The target is a CdiI immunity protein domain-containing protein from Mycobacteriaceae: MTDRPGITDSIAARQNMAAAVCEAFGFPREDWPMFARWAAAPLTPHDEEALYQYVDVMIAERCWKPTDDLLSHLIDLEVDGVELTADDIHRFVATLTTGAR

The starting binder is a nanobody: EVQLVESGGGVVQPGGSLRLSCAASGFILRIIIMYWYRQAAGIERELIASIASGGSAEYVDSVKGRFTISRDNSENTMYLQMNSLRAEDTGLYYCVAFIIIPVGPNEVEAYYYWGQGTLVTVSS

The predicted pose of the binder on its target:
């Protein structure tokens, strides 16, 4: 863990991070406001499920039409022959969006 | 180990220009967002600009129109072009990045990394 003092933890800062996450993952811009809402408060179980379902659609789209973004890189990532699962990717997107661990 | 190294600071007259660089090295999967912070003597660090991996940039009002942040993803390097410098721009400028790294099989994590800072002095 390398969190450091001086990084702002405001709603605006979380929303700016959510936008950066969406951009890195290559999510369509029309969906970015949804991520901004999710970043502003802890995810409810309903919103967590909605986020996971959204990421599943994005994963399926990359399998059909590969892209050059972070999501495609995570789908293809292997370490010692071991791949990330869809659950791993879901949790990682949620963590990045909300600043949770 | 991931490291951020700033360069390009120096002494310049008001109205002058400087270009800062920040190079990231180490086992990096993706740099999600990079920032410039600055700290004047006796003041808390302040965010001045940010840039996402796709090039989207944000600035605080005090530097808009004078500073331009840019990024070369192929070299994991960020730049800050500072024009029309003023005395109040004097301070220590830090590079900060939110970086995804592999931490094991089936595991990736993201951390904030800070550079050591590069000093900018604007004086007549």
């Amino acid at each position: 863990m390398t969190d450091r003092p001086g990084i702002t933890d405001s709603i605006a800062a979380r929303q700016n991070m959510a936008a950066a996450v969406c951009e890195a993952f290559g999510f369509p811009r029309e969906d970015w406001p949804m991520f901004a809402r999710w970043a502003a408060a802890p995810l409810t179980p309903h919103d967590e499920e909605a986020l996971y379902q959204y990421v599943d659609v994005m994963i399926a789209e990359r399998c059909w039409k590969p892209t050059d973004d972070l999501l495609s890189h995570l789908i293809d990532l292997e370490v010692d022959g071991v791949e990330l699962t869809a659950d791993d990717i879901h949790r990682f997107v949620a963590t990045l969006t909300t600043g949770a661990r | 180990e991931v490291q951020l190294v700033e360069s390009g600071g120096g002494v310049v007259q008001p109205g002058g220009s400087l270009r800062l660089s920040c190079a990231a090295s180490g086992f990096i999967l993706r740099i999600i967002i990079m920032y410039w912070y600055r700290q004047a003597a006796g003041i808390e660090r302040e965010l001045i600009a940010s840039i996402a991996s796709g090039g989207s940039a944000e600035y605080v009002d005090s530097v808009k129109g004078r500073f331009t942040i840019s990024r070369d993803n192929s070299e994991n390097t960020m730049y800050l072009q500072m024009n029309s410098l003023r005395a109040e721009d004097t301070g220590l400028y830090y590079c900060v990045a939110f970086i995804i790294i592999p931490v094991g099989p089936n595991e990736v994590e993201a951390y904030y990394y800070w550079g050591q800072g590069t000093l900018v002095t604007v004086s007549s």

The site is mostly helical and nonpolar. The binder's CDR1 loop lies against target M17, A20, V21 and L70, CDR2 meets the acidic target E23, and CDR3 spans target M17, F92 and L96 and reaches a target loop at V82. Numbering is sequential along each chain, not by antibody convention. All structures and binding outcomes here are computed rather than measured. Each candidate is built on the reference, the best design so far.

Predicted binding strength for Y35A/N106D is far lower than for the starting reference. Binder Y35 had grazed target N16 and M17, and binder N106 had rested on target V82. The candidate cannot be placed reliably, so the loss of a ring and the addition of a negative charge both remain possible causes.

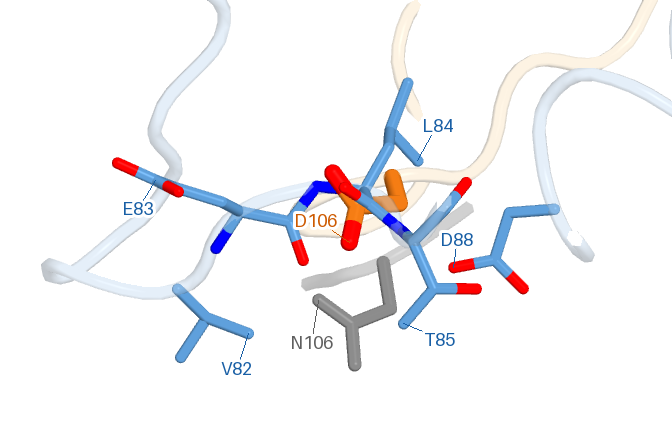
N106D laid onto the reference pose, with the old side chain gray, the new one orange, and target residues including V82 and D88 blue. The close-ups each come from a single predicted structure, whose polar contacts are dashed; the text follows the consensus of the predictions, so the two can differ.

With I100L/P105Y, the binder is expected to bind much less strongly. In the reference, I100 sits against target L70 and F92, and P105 against target V82. No dependable pose emerges for the candidate. Altered branching at 100 or the loss of proline's backbone constraint could be responsible.

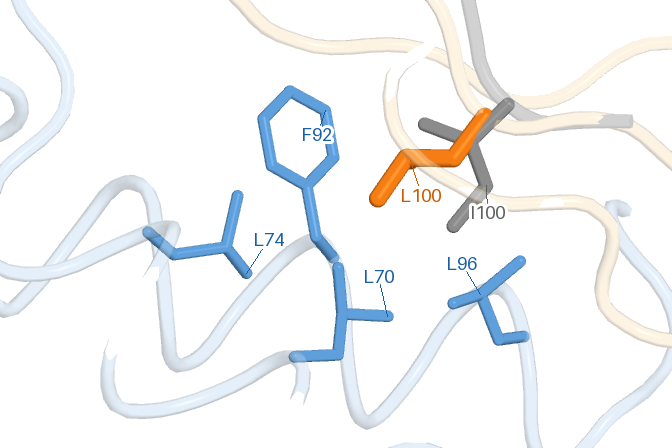
I100L beside target L70, L74, F92 and L96.

Following P102A/N106R, the modelled complex is far more stable, and this candidate becomes the reference. Binder R106 keeps the contact with target V82, adds L84 and forms a salt bridge with D88. Binder A102 brushes target L77 and V79, where proline had no consistent partner. Arginine's long, charged side chain suits a greasy patch beside an acid, but removing proline may also let CDR3 settle differently, so neither mutation takes sole credit.

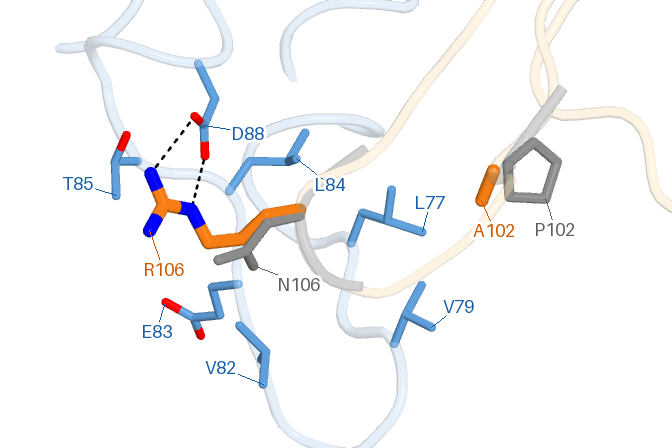
P102A/N106R with target L77, V79, V82, L84 and D88.

Relative to the reference, I32M/G54H weakens the predicted association. Binder M32 keeps target A20 and V21 and adds A24. Binder H54 trades glycine's backbone hydrogen bond to target E23 for packing against target A19, A20, E23 and W32. Binder L29, A52 and I100 each lose contact elsewhere, suggesting that the extra bulk unsettles the fit.

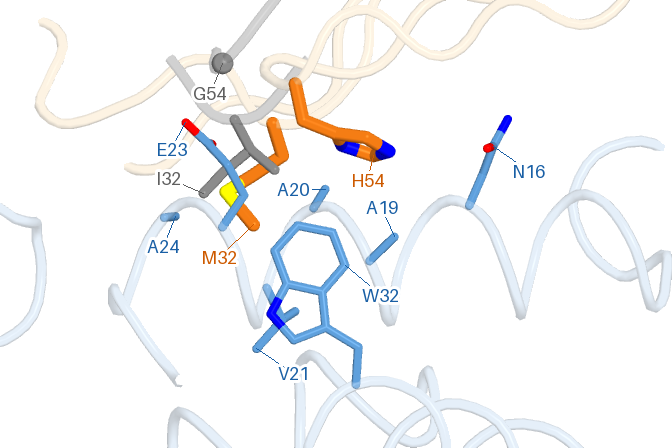
I32M/G54H with target A19, A20, V21, E23, A24 and W32.

The binder with I32G is predicted to underperform the reference by a wide margin. Glycine removes the side chain that covered target A20 and V21, and the binder's position becomes uncertain. This single mutation suggests that nonpolar cover over that helix is important.

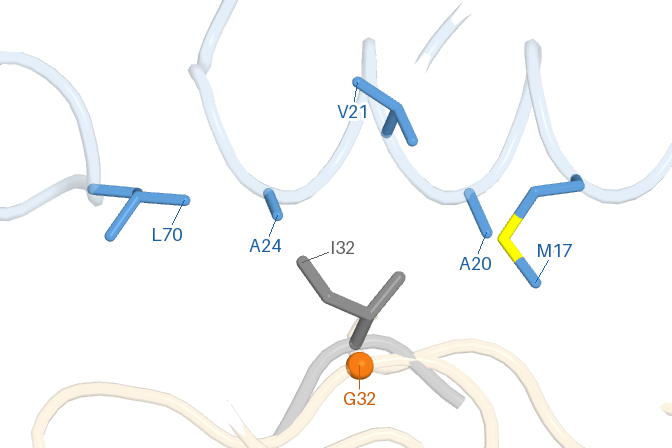
I32G laid onto the reference pose, near target A20 and V21.

Carrying F98Q, the binder forms a weaker computed interaction than the reference. Binder F98 had lain against target M17 and L96, whereas the polar glutamine finds no lasting partner and the binder adopts a different pose. The ring probably helps anchor CDR3 on this hydrophobic surface.

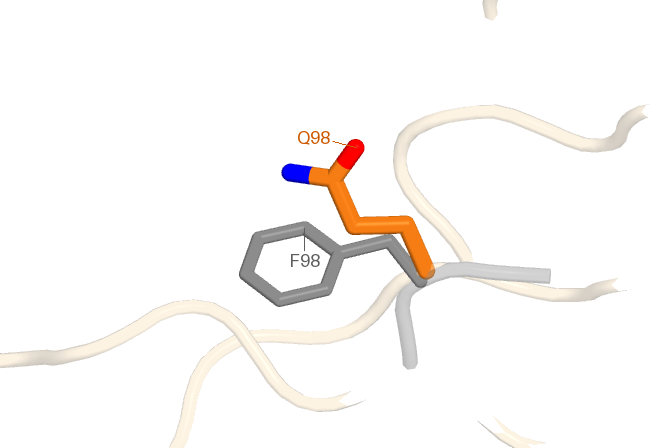
F98Q, with the reference binder laid onto the candidate's pose.

Predicted binding strength for R30S/Y112F is higher, making it the new reference. Binder S30 keeps target L70 but gives up A24. Binder F112 keeps target R4 and adds I7 and M17, nonpolar partners suited to a ring without a hydroxyl. Binder G55 and S56 also gain backbone hydrogen bonds to target E23. Either mutation could drive the gain.

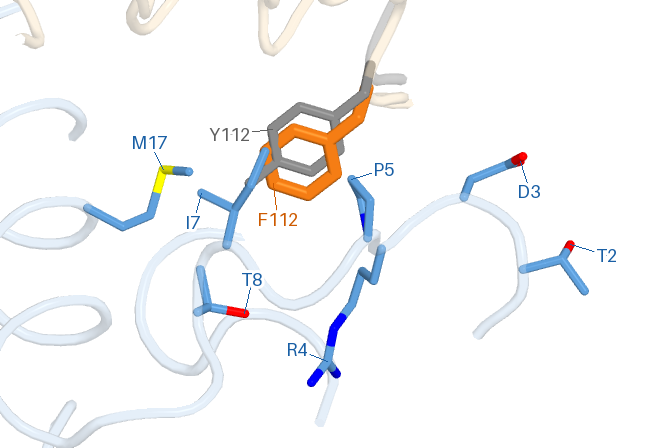
Y112F with target R4, I7 and M17.

Edited by S30T/F98V, the binder is expected to bind far less strongly. Binder T30 touches target L70 as serine did, but V98 holds only target M17 and no longer reaches L96. Binder F112 also loses target M17. Together with F98Q, this points toward a need for a large hydrophobe at 98, though threonine may contribute.

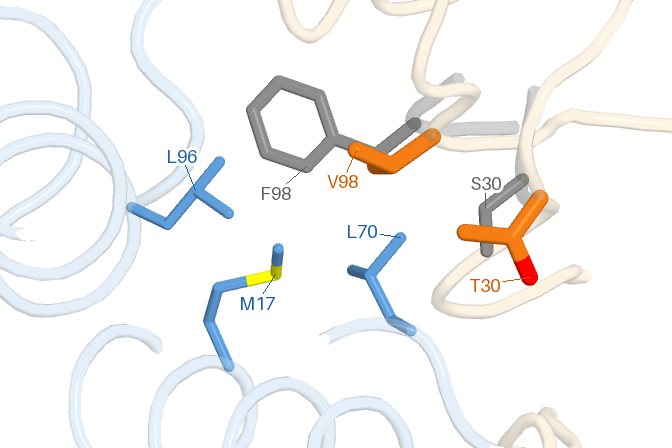
S30T/F98V with target M17, L70 and L96.

Following G104W/V108Y, the modelled complex is less stable. Binder W104 leans on target D80, where glycine only skimmed V79, and binder Y108 adds target L77 and V79 to valine's L84 and F92. However, binder I100 loses target L70, and binder P105 loses target V79 and D80. The large rings seem to gain their contacts at their neighbours' expense.

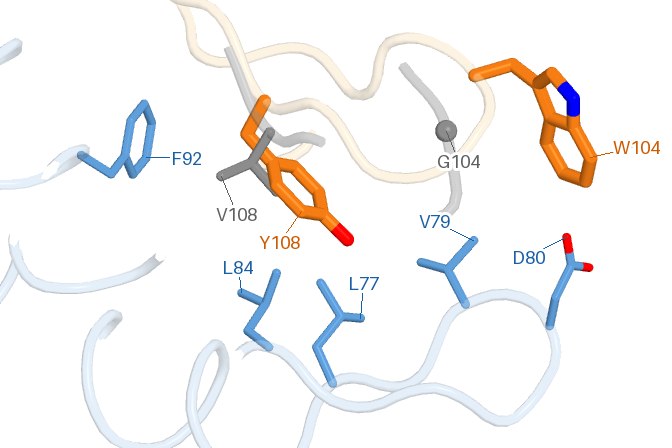
G104W/V108Y with target L77, V79, D80, L84 and F92.

Relative to the reference, G104A/P105E leaves the predicted association about the same, and is not kept. Binder A104, like glycine, hardly engages the target. Binder E105 retains target V82 but drops proline's contacts with V79 and D80. New packing by binder A102 on target V79 may compensate.

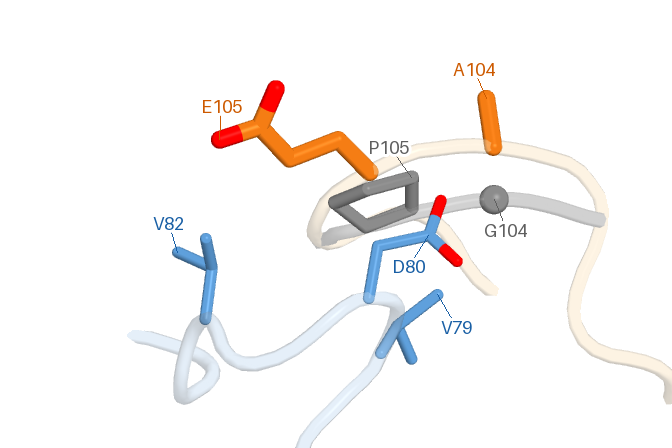
G104A/P105E with target V79, D80 and V82.

The binder with G54T roughly matches the reference in predicted binding, so glycine stays. Threonine preserves the backbone hydrogen bond to target E23 and adds side-chain bonding and packing there. Binder G55 and S56 lose their backbone bonds to the same glutamate, which looks like an even exchange.

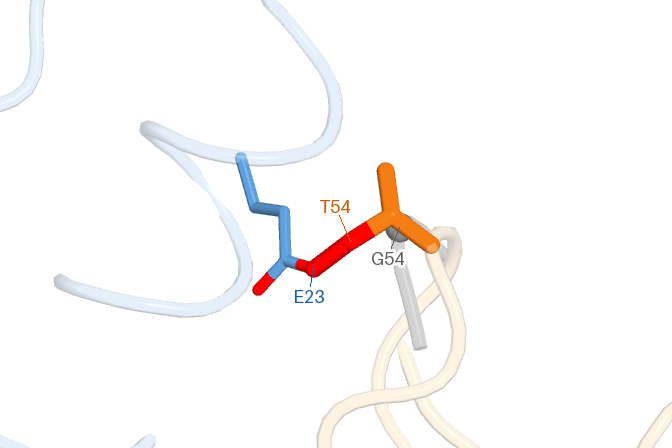
G54T beside target E23.

Carrying F112R, the binder forms a weaker modelled interaction than the reference. Arginine makes a salt bridge with target D3 but abandons target R4, I7 and M17, and binder F98 slips off target L96. The new charge pair apparently cannot repay the lost packing.

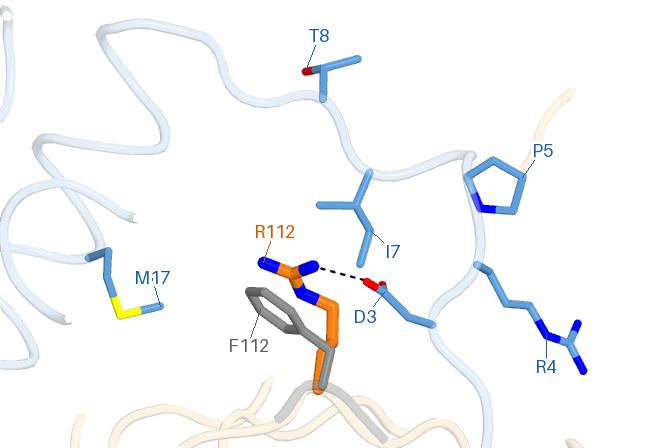
F112R with target D3, R4, I7 and M17.

Predicted binding strength for G54R is far lower than for the reference. Binder G54 had bonded to target E23 through its backbone. Although arginine could in principle pair with that acid, no trustworthy pose results. Since threonine is tolerated, arginine's length or charge may be the problem.

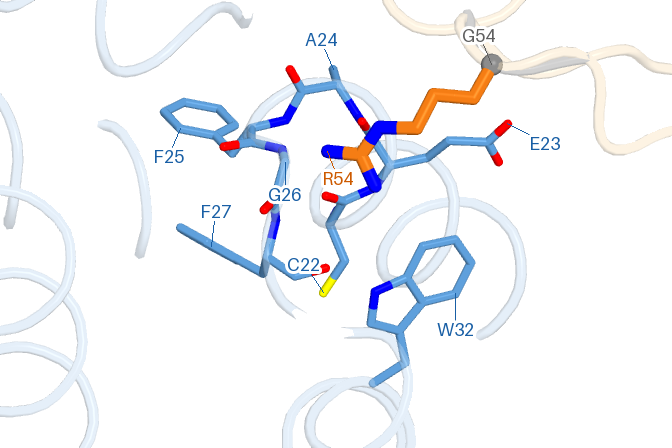
G54R laid onto the reference pose, near target E23, F27 and W32.

With S30F, the binder is expected to bind more strongly, and this candidate becomes the reference. Serine touched only target L70, while phenylalanine spans target A24, L70 and H73. Binder I32 also regains target L96. A broad ring plausibly covers this largely nonpolar patch better than a short polar side chain.

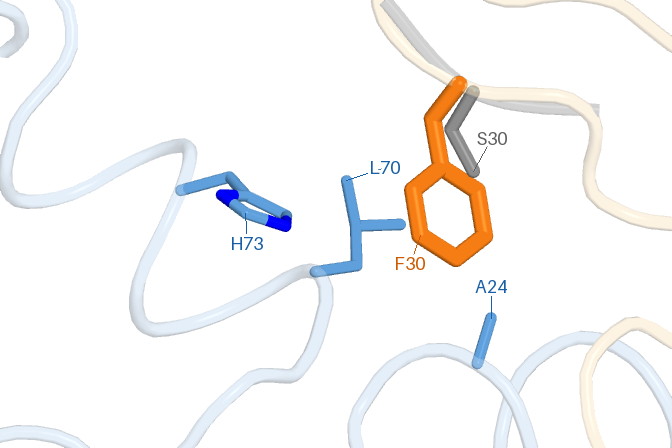
S30F with target A24, L70 and H73.

Following S56T/V96L, the modelled complex is about equally stable, and the reference stands. Binder T56 repeats serine's hydrogen bonds to target E23. Binder L96 settles against target I7, which valine only grazed, but binder Y35 loses that same partner, perhaps cancelling any benefit.

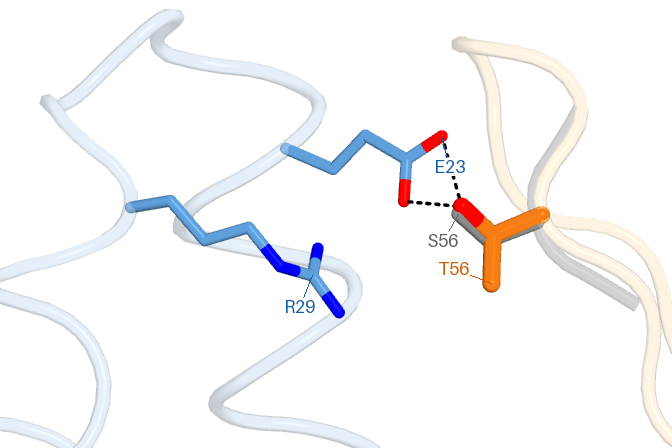
S56T with target E23 and R29.

Relative to the reference, V108L/F112Y makes little difference to the predicted association and is not adopted. Binder L108 keeps target F92 and swaps L84 for L74. Binder Y112 keeps target I7 and M17 and adds R4. Either ring therefore seems acceptable at 112, a reason not to credit the earlier gain to hydroxyl removal alone.

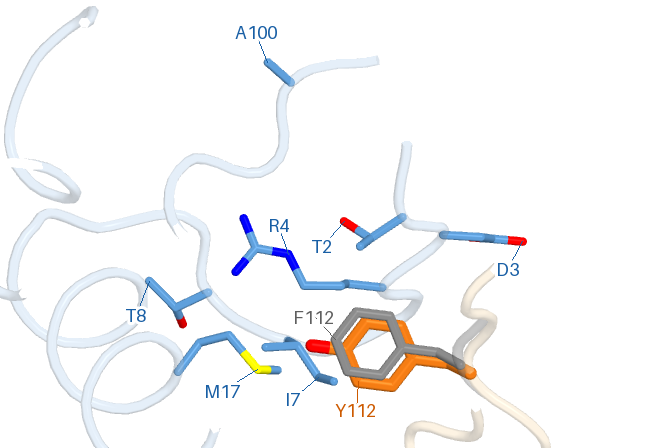
F112Y with target R4, I7 and M17.

The binder with R106S/V108L is predicted to roughly match the reference, which stays. Binder S106 keeps target V82 but loses L84 and the D88 salt bridge. Binder L108 exchanges target L84 for L74 and L77 while holding F92. Either leucine compensates, or the salt bridge matters less than its appearance suggests.

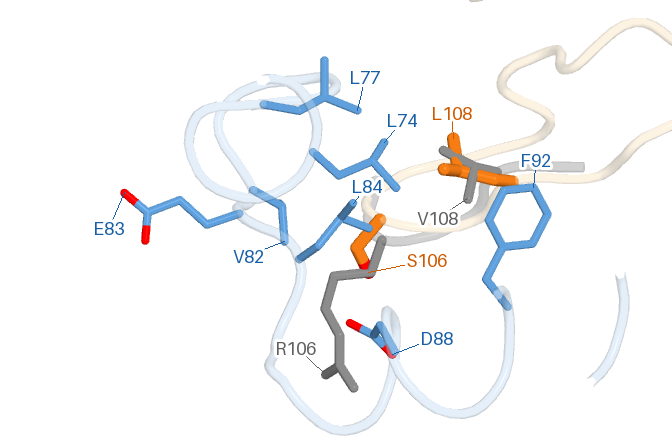
R106S/V108L with target L74, L77, V82, L84, D88 and F92.

Carrying I33V/E107Q, the binder forms a computed interaction about level with the reference, and neither mutation is retained. Binder V33 covers target M17 and A20 as isoleucine did, and binder Q107, like glutamate, only skims target L84. Both conservative changes leave their local contacts intact.

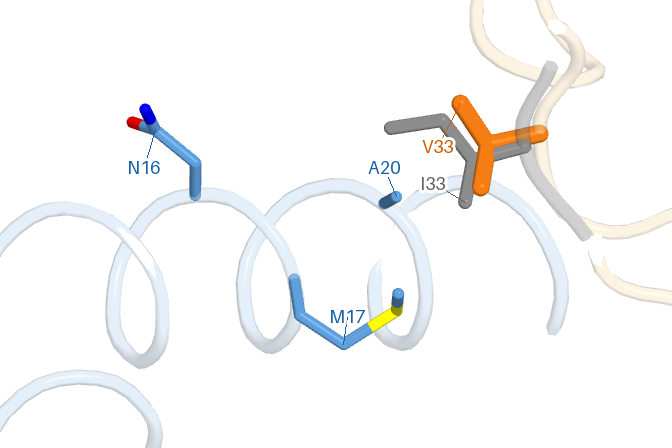
I33V with target N16, M17 and A20.

The best design overall is the S30F candidate, which differs from the start by R30F/P102A/N106R/Y112F and is predicted to bind far more strongly, with a confidently modelled interface: EVQLVESGGGVVQPGGSLRLSCAASGFILFIIIMYWYRQAAGIERELIASIASGGSAEYVDSVKGRFTISRDNSENTMYLQMNSLRAEDTGLYYCVAFIIIAVGPREVEAYFYWGQGTLVTVSS

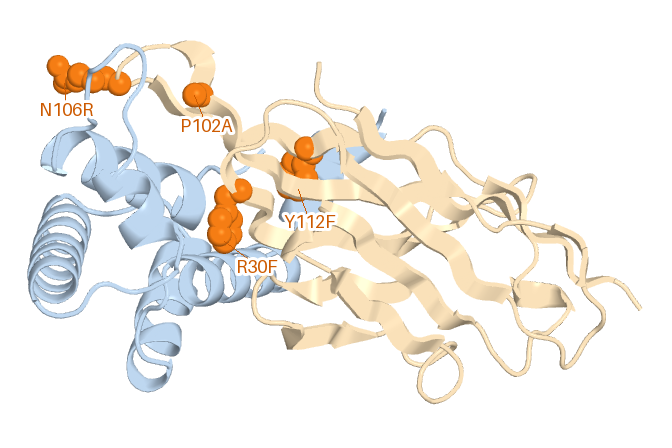
The whole complex, with the target pale blue, the binder pale orange and the side chains that differ from the start as orange spheres.

Against this target, the predictions favor well-fitted hydrophobic cover over the helices. That means an aromatic ring at binder 30 for target A24, L70 and H73, isoleucine at binder 32 for target A20 and V21, and phenylalanine at binder 98 for target M17 and L96. Binder 112 suits phenylalanine or tyrosine against target I7 and M17. Binder I100, on target L70 and F92, is prudent to keep, while binder 33 and 108 accept similar aliphatic residues.

Around this core, the predictions favor small residues at binder 54 to 56 that can hydrogen-bond to target E23. They also favor binder A102 with R106 beside the target loop, although the salt bridge to target D88 appears replaceable. They argue against stripping the side chain from binder 32, making 98 small or polar, placing arginine at 54 or 112, and putting large rings at 104 and 108 together. A new contact is best judged alongside the packing it displaces.